The target is a META domain-containing protein from Micrococcales.

Target sequence: MHRRRSLLVIPATLSIGLASCASPAEPDWDTAQAQADAFIETAATSESSLGAGTWRATQSEEVPFDGVTLSYPAEARIEGISVACFGGGEASFGAMVRAESSWSGIDPFTLTCDSQPRTVPLAAPLEQISAIRLSGGVEDSAGAVIAAAVTGATE

Starting nanobody (VHH) sequence, numbered sequentially: EVQVVESGGGLVQPGGSLRLSCAASGFTSNSGIVVVGWYRQAPGNQHERVAIILSSGTTEYPDSVKGRFTISRDNAKNTGYLQMNSLKSEDTAVYYCATLISPNDYQKDFYWGQGTQVTVSS

Predicted starting complex, target first:
Amino acid sequence: MHRRRSLLVIPATLSIGLASCASPAEPDWDTAQAQADAFIETAATSESSLGAGTWRATQSEEVPFDGVTLSYPAEARIEGISVACFGGGEASFGAMVRAESSWSGIDPFTLTCDSQPRTVPLAAPLEQISAIRLSGGVEDSAGAVIAAAVTGATE
Amino acid sequence: EVQVVESGGGLVQPGGSLRLSCAASGFTSNSGIVVVGWYRQAPGNQHERVAIILSSGTTEYPDSVKGRFTISRDNAKNTGYLQMNSLKSEDTAVYYCATLISPNDYQKDFYWGQGTQVTVSS
């Protein structure tokens, strides 16, 4: 049975608590998500829509979501991909397409998360596509919301 | 896993009616279905969107079905519907439901069903 005194060398408490200044700033998730939702709902009204999606990109390795996958049972001809990023900072965007049971990638595309839509450069329409994986992430910010929309025709 | 399943297709005489259903499952979120669209494809043709209903409740139809087709949704059942009236032989097609779904708090995805056949025999 004892007592102490303690003084503290405030050892751990003092030093550890203040060292937490390294965290990146969080985006306004509610605003960024609402903007992304409006983007994909507007895109869904296009008669040439082949689908759309949003995802929250973070630096956390424990969150397994870094994109969405759209599947086309009747196969598709993809003529365009539009992408936007919300919440500030920068993100990367990439896509992989499946044709004849093989996946191939589209060149990576850097985004500014400024809410402005960007067209992904395609050399030509993508033919006989059975699926597309839309993905992207952040490196220097705490996160962003990424939205992408695909246009074209089936068959 | 999220699933979207159409039902209600079949054979009907010209002038008849069918009601298609689009049931979504495999998620627990309060966000569920966000957008429902109905598409159709006849052999040799491209997909045609025949109805869409947005999260706001706003609906859109092409002229080919306007006044005959009505899209609706029941959020409590995570189900979309297409009421098709005054059916014509040109309405013969496979009908696909496509839904924008929020399966969790981190993403929203667009899911296509496998289709349901509607045949209007003249």
């Amino acid at each position: 049975m004892h007592r102490r005194r303690s003084l503290l060398v405030i050892p751990a408490t003092l030093s550890i608590g203040l060292a937490s200044c390294a965290s990146p700033a969080e985006p306004d998730w509610d605003t960024a998500q609402a903007q992304a939702d409006a983007f994909i709902e507007t895109a869904a009204t296009s008669e040439s829509s082949l689908g759309a999606g949003t995802w929250r990109a973070t630096q956390s390795e424990e969150v397994p979501f870094d994109g969405v996958t759209l599947s086309y049972p009747a196969e598709a001809r993809i003529e365009g991909i539009s992408v936007a990023c919300f919440g500030g900072g920068e993100a990367s965007f990439g896509a992989m397409v499946r044709a004849e049971s093989s996946w191939s990638g589209i060149d990576p595309f850097t985004l500014t998360c400024d809410s402005q839509p960007r067209t992904v450069p395609l050399a030509a329409p993508l033919e006989q596509i059975s699926a597309i994986r839309l993905s992207g992430g952040v490196e220097d910010s705490a996160g962003a919301v990424i939205a992408a929309a695909v246009t074209g025709a089936t068959e | 896993e999220v699933q979207v399943v159409e039902s209600g297709g079949g054979l009907v005489q010209p002038g008849g009616s069918l009601r298609l259903s689009c049931a979504a499952s495999g998620f627990t979120s309060n966000s569920g279905i966000v957008v429902v669209g109905w598409y159709r494809q006849a052999p040799g043709n491209q997909h045609e969107r025949v109805a869409i209903i947005l999260s706001s409740g706003t609906t859109e139809y092409p002229d080919s079905v306007k006044g005959r087709f009505t899209i609706s949704r029941d959020n409590a059942k995570n189900t979309g519907y297409l009421q098709m009236n005054s059916l014509k032989s040109e309405d013969t097609a496979v009908y696909y439901c496509a839904t924008l779904i929020s399966p969790n708090d981190y993403q929203k995805d667009f899911y296509w069903g496998q289709g349901t056949q509607v045949t209007v025999s003249s």

All structures and binding effects described here come from computation, not from experiment.

## Variant 1: V35I and Q107V

Binder V35, in CDR1, lies against target E41, while Q107, in CDR3, touches target W55 and F65. With V35I and Q107V, the nanobody is predicted to bind better, and this becomes the working design. I35 still meets E41, V107 retains only F65, and binder S55 loses its backbone hydrogen bond to E41. These contacts do not explain the gain.

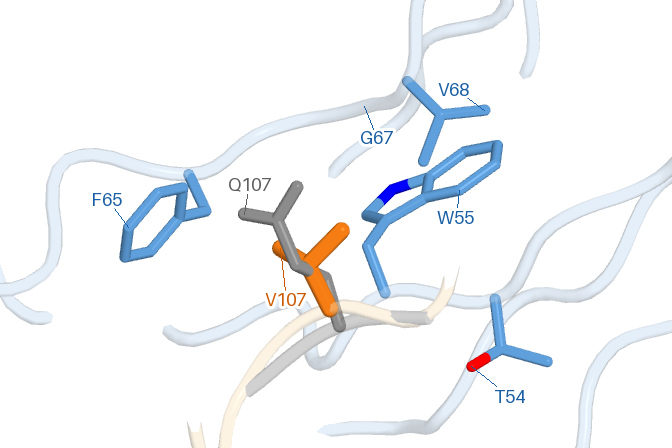
Q107V near target W55, F65 and V68, with the old side chain gray, the new one orange and target residues blue. These views use one predicted model apiece and draw its polar contacts as dashes; only those that persist from model to model count as bonds in the text.

## Variant 2: I52G and F110R

I52G removes a CDR2 side chain that touches target A44. F110R replaces a CDR3 residue that rests on target G51 and shares a backbone hydrogen bond with target A52. Computed binding goes down sharply, and no reliable bound arrangement emerges. Losing two hydrophobic side chains while introducing a charge is a plausible cause.

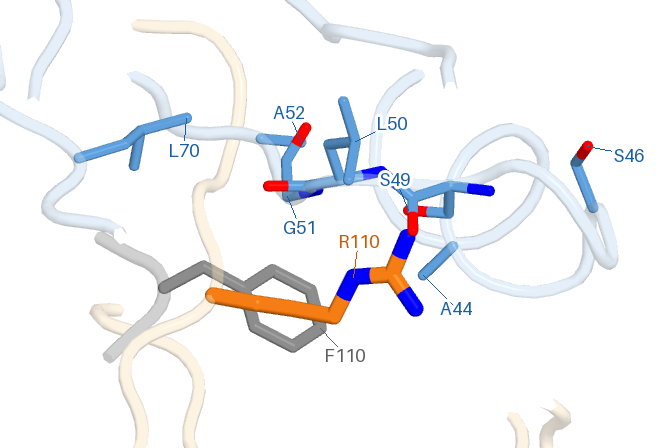
F110R overlaid on the earlier design's pose, near target A44, G51 and A52.

## Variant 3: N104P and D109L

N104P and D109L alter CDR3 residues that contact target F65 and V68, respectively. Predicted affinity is much lower, and the nanobody cannot be placed with confidence. Proline may restrict the loop's shape, or leucine may crowd V68; the two effects cannot be separated.

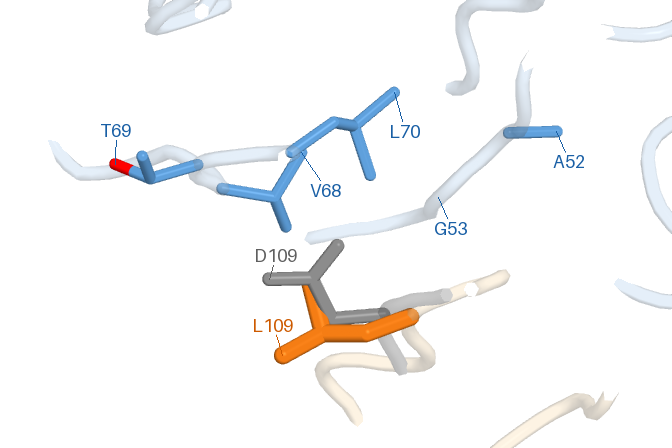
D109L beside target G53, V68 and L70.

## Variant 4: K108Y and F110Y

In CDR3, K108 forms a salt bridge with target D37 and a backbone hydrogen bond with target T54. K108Y is combined with F110Y, at the contact with target G51 and A52. The variant is predicted to bind far worse, and its contacts are uncertain. Tyrosine cannot supply the positive charge that pairs with D37, although the added hydroxyl at 110 may also contribute.

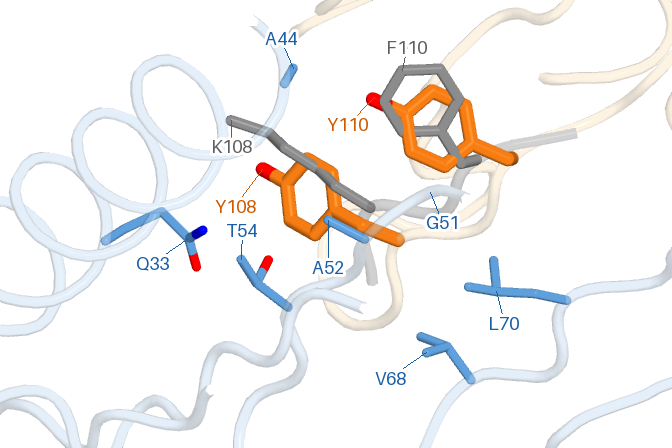
K108Y and F110Y among target Q33, A44, G51, A52 and T54.

## Variant 5: I52L and Y106V

I52L reshapes the side chain next to target A44. Y106V replaces a CDR3 tyrosine that touches target R56, V63 and F65 and pairs with the R56 backbone. Computed binding falls steeply, leaving no dependable model of the complex. Valine may be too short to cover the same surface, or leucine's branching may fit poorly against A44.

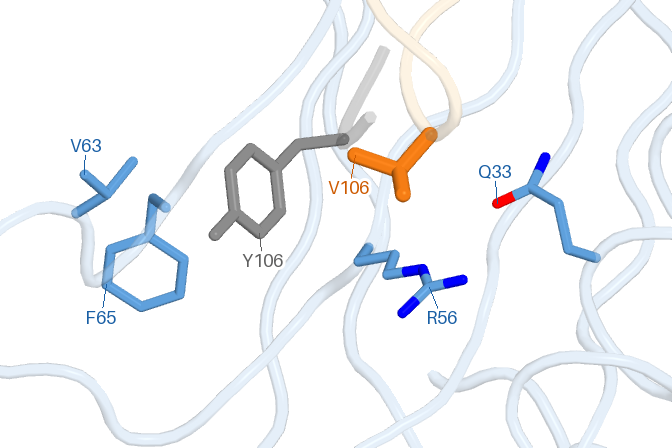
Y106V near target R56, V63 and F65.

## Variant 6: L54A and F110P

Binder L54, in CDR2, contacts target T45, and binder F110 lies along target G51 and A52. L54A with F110P gives a much lower predicted affinity and no trustworthy placement. Proline lacks an amide hydrogen and probably disturbs backbone pairing with the target strand, while alanine offers T45 less surface.

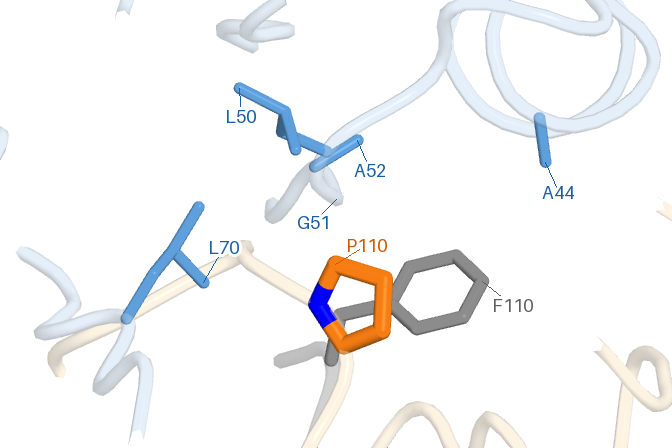
F110P superimposed on the earlier design's pose, beside target L50, G51 and A52.

## Variant 7: Y106E and F110I

Y106E removes the ring beside target R56, V63 and F65, and F110I removes the one over target G51. The nanobody is predicted to bind much worse, with its position unresolved. Glutamate's negative charge may suit the F65 surface poorly, and branched isoleucine may not substitute for a flat ring against glycine.

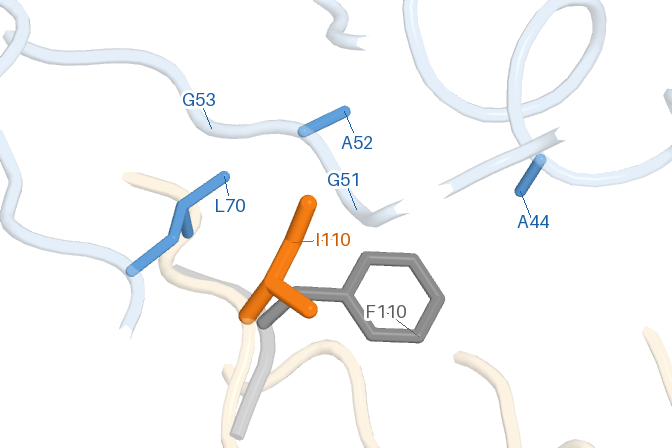
F110I laid over the earlier design's pose, near target A44, G51 and A52.

## Variant 8: K108R and D109A

K108R changes the residue bonded to target D37 and T54, while D109A removes a carboxylate next to target V68. Computed binding goes up substantially, and both replacements enter the working design. R108 preserves the salt bridge and backbone hydrogen bond and also reaches target Q33; A109 still touches V68. Arginine's longer reach may suit the helix carrying Q33 and D37, and alanine may avoid the cost of burying a charge beside valine. Neither replacement is tested alone.

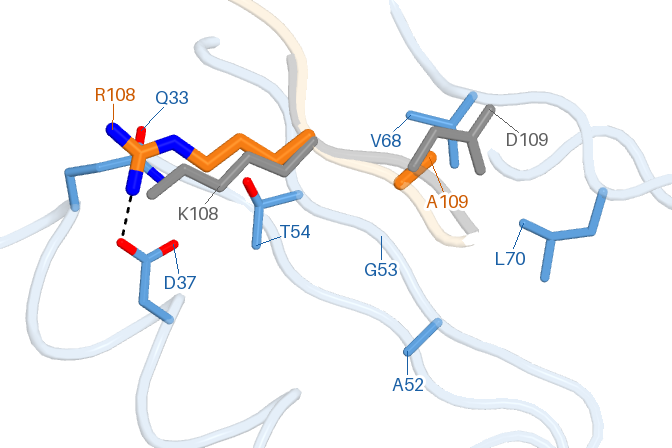
K108R and D109A with target Q33, D37, T54 and V68.

## Variant 9: N104D and Y106G

Binder N104 and Y106 both touch target F65, and Y106 also engages target R56. After N104D and Y106G, predicted affinity is far lower and no bound geometry is reliable. Glycine may loosen the backbone that pairs with R56, while aspartate brings a charge near the nonpolar F65 ring.

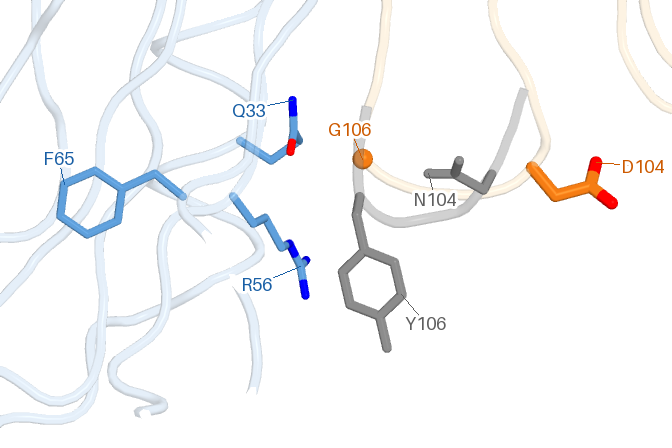
Y106G and N104D near target Q33, R56 and F65.

## Variant 10: I35K and R108F

I35K puts lysine at the contact with target E41, and R108F replaces the arginine that meets target Q33, D37 and T54. Computed binding drops markedly, and new contacts cannot be assigned. Any attraction between lysine and E41 appears insufficient, and phenylalanine cannot form the D37 salt bridge.

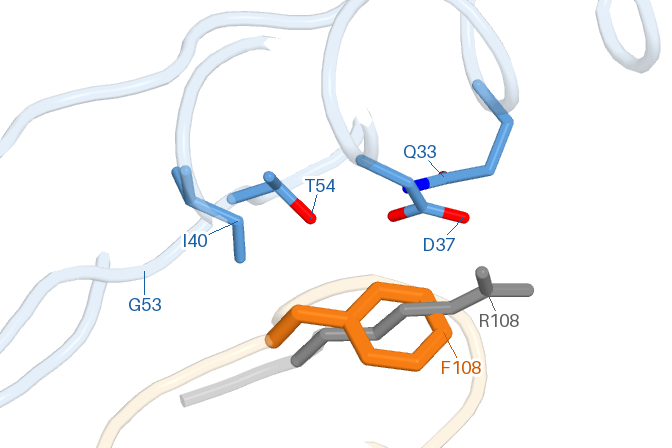
R108F overlaid on the earlier design's pose, with target Q33, D37 and T54.

## Variant 11: L54I and R108I

In the working design, L54 touches target E41 and T45, and R108 reaches target Q33 and D37. With L54I and R108I, the nanobody is predicted to bind far worse. I108 touches target T54 and keeps its backbone bond there, but loses Q33 and D37; I54 retains only T45. Contacts of binder R49 and I52 shift, and framework W112 leaves target L50. The missing salt bridge is a likely contributor.

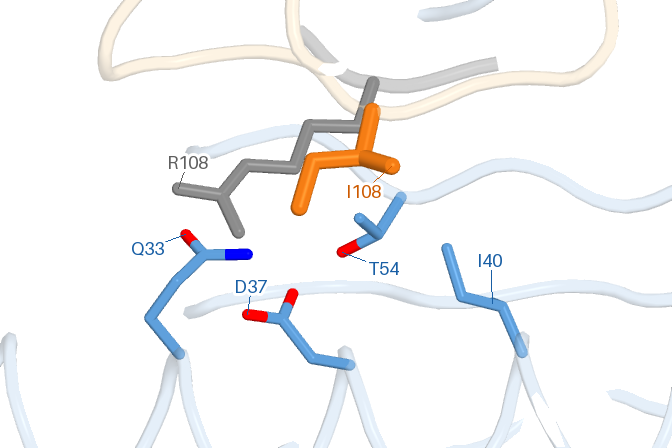
R108I near target Q33, D37, I40 and T54.

## Variant 12: L54V and F110D

L54V shortens the side chain against target E41 and T45, and F110D replaces a ring that now covers target A44, G51 and A52. Predicted affinity is much lower, without a credible bound structure. Aspartate is probably costly to bury on this nonpolar patch, though the shorter valine may also matter.

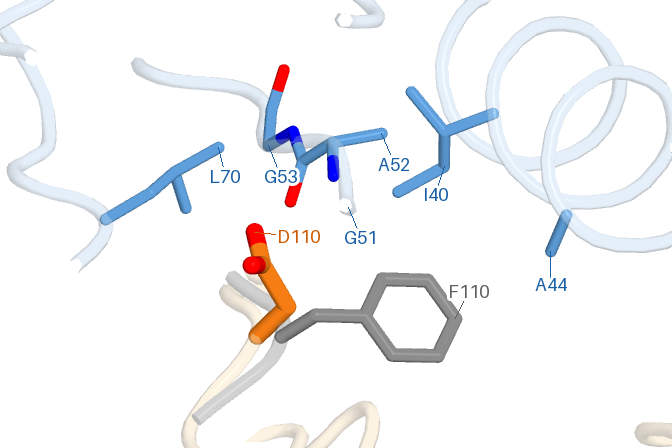
F110D superimposed on the earlier design's pose, among target I40, A44, G51 and A52.

## Variant 13: I35Y and R108W

I35Y and R108W introduce aromatic rings at positions that contact target E41 and D37, respectively. Computed binding goes down greatly, and the binding mode is uncertain. Both rings may crowd the target helix, and tryptophan offers D37 no complementary charge.

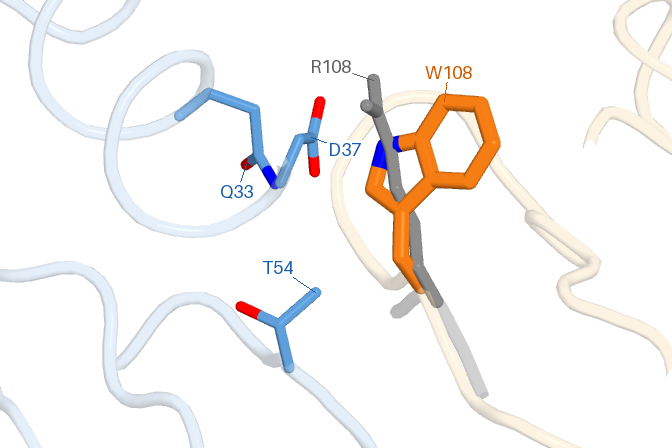
R108W beside target Q33, D37 and T54.

## Variant 14: D105R and F110Y

D105R reverses the charge of a CDR3 residue that only grazes target R56, while F110Y adds a hydroxyl to the ring over target A44, G51 and A52. This variant is predicted to bind much worse. Y110 keeps those contacts and R105 makes a backbone hydrogen bond to R56, but binder W112 loses target L50 and Y72. The hydroxyl may be poorly accommodated, consistent with variant 4, or R105 may repel R56.

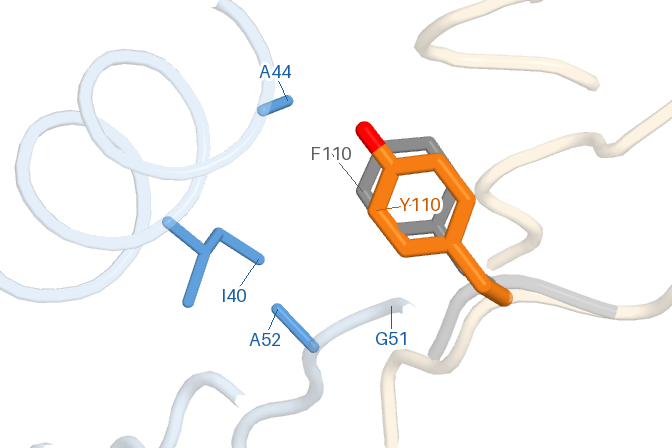
F110Y against target I40, A44, G51 and A52.

## Variant 15: L54I and S56V

L54I and S56V both lie in CDR2, where L54 meets target E41 and T45 and S56 only brushes E41. Predicted affinity is essentially unchanged, and the working design is retained. I54 keeps only E41, V56 has no persistent target contact, and binder W112 again loses target L50 and Y72. This tolerance points toward R108I as the main liability in variant 11, and suggests that the lost W112 contacts alone do not explain variant 14.

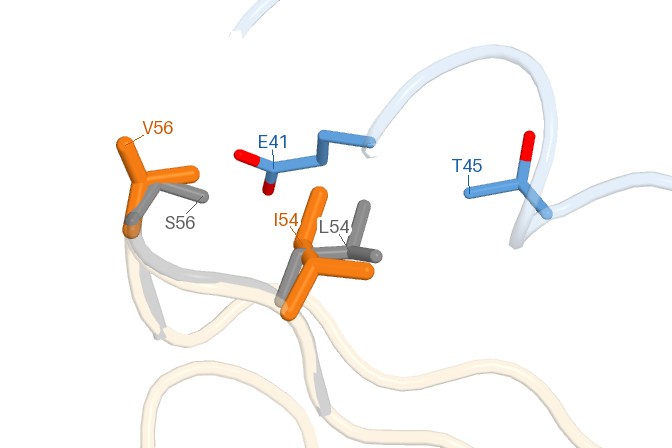
L54I and S56V beside target E41 and T45.

## Variant 16: I35Y and L100W

I35Y enlarges the residue against target E41, and L100W enlarges a CDR3 residue against target I40. Computed binding goes far down, with no well-defined complex. Two bulky rings facing adjacent helix residues probably exceed the available space.

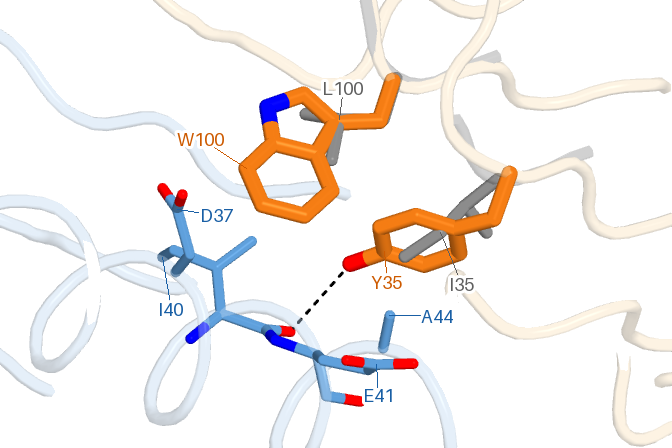
L100W and I35Y along target D37, I40, E41 and A44.

## Variant 17: Y106R and V107Q

Y106R replaces the ring touching target R56 and F65, while V107Q restores the original glutamine at another F65 contact. Predicted affinity is higher, and both replacements join the working design. R106 keeps the R56 backbone bond and the F65 contact, although binder N104 loses F65. Q107 touches target F65 and V68 and hydrogen-bonds to the backbone of target P64 and G67. These bonds, which valine's side chain cannot form, may underlie the gain, but the contribution of R106 is not separated.

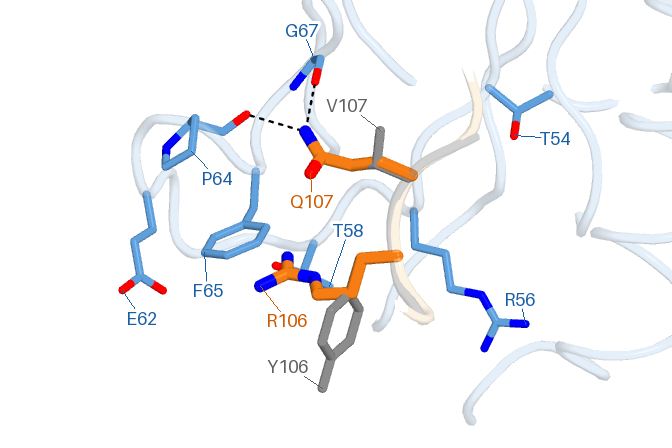
V107Q and Y106R near target R56, P64, F65 and G67.

## Final design and target preferences

Variant 17 is the best design overall. It carries V35I, Y106R, K108R and D109A and is predicted to bind far better than the starting nanobody, with a confidently modelled interface.

Final sequence: EVQVVESGGGLVQPGGSLRLSCAASGFTSNSGIVIVGWYRQAPGNQHERVAIILSSGTTEYPDSVKGRFTISRDNAKNTGYLQMNSLKSEDTAVYYCATLISPNDRQRAFYWGQGTQVTVSS

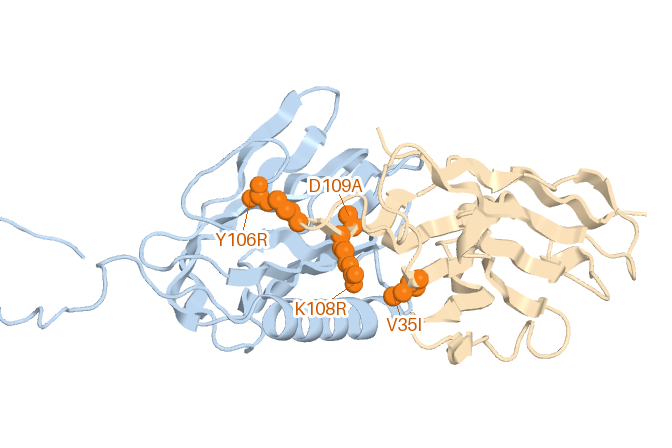
The final complex, with the target pale blue, the binder pale orange and side chains that differ from the start as orange spheres.

The predictions favor a CDR3 that runs along the target strand, with binder positions 106, 108 and 110 bonded to the backbone of target R56, T54 and A52. The preferred side chains are arginine or tyrosine at 106, hydrogen-bonding glutamine at 107 alongside R106, a long cation at 108 for target D37, small nonpolar alanine at 109, and phenylalanine at 110. Medium-sized aliphatic residues at binder 35, 52, 54 and 100 cover the target helix from I40 to T45. Binder S55, R49 and H47, never varied, add hydrogen bonds to target E41, T45 and T154, respectively.

The predictions disfavor removing the charge at 108, replacing F110, placing glycine, valine or glutamate at 106, introducing proline at 104 or 110, and adding large rings at 35 or 100. Because every variant pairs two replacements, these preferences for single positions remain inferences.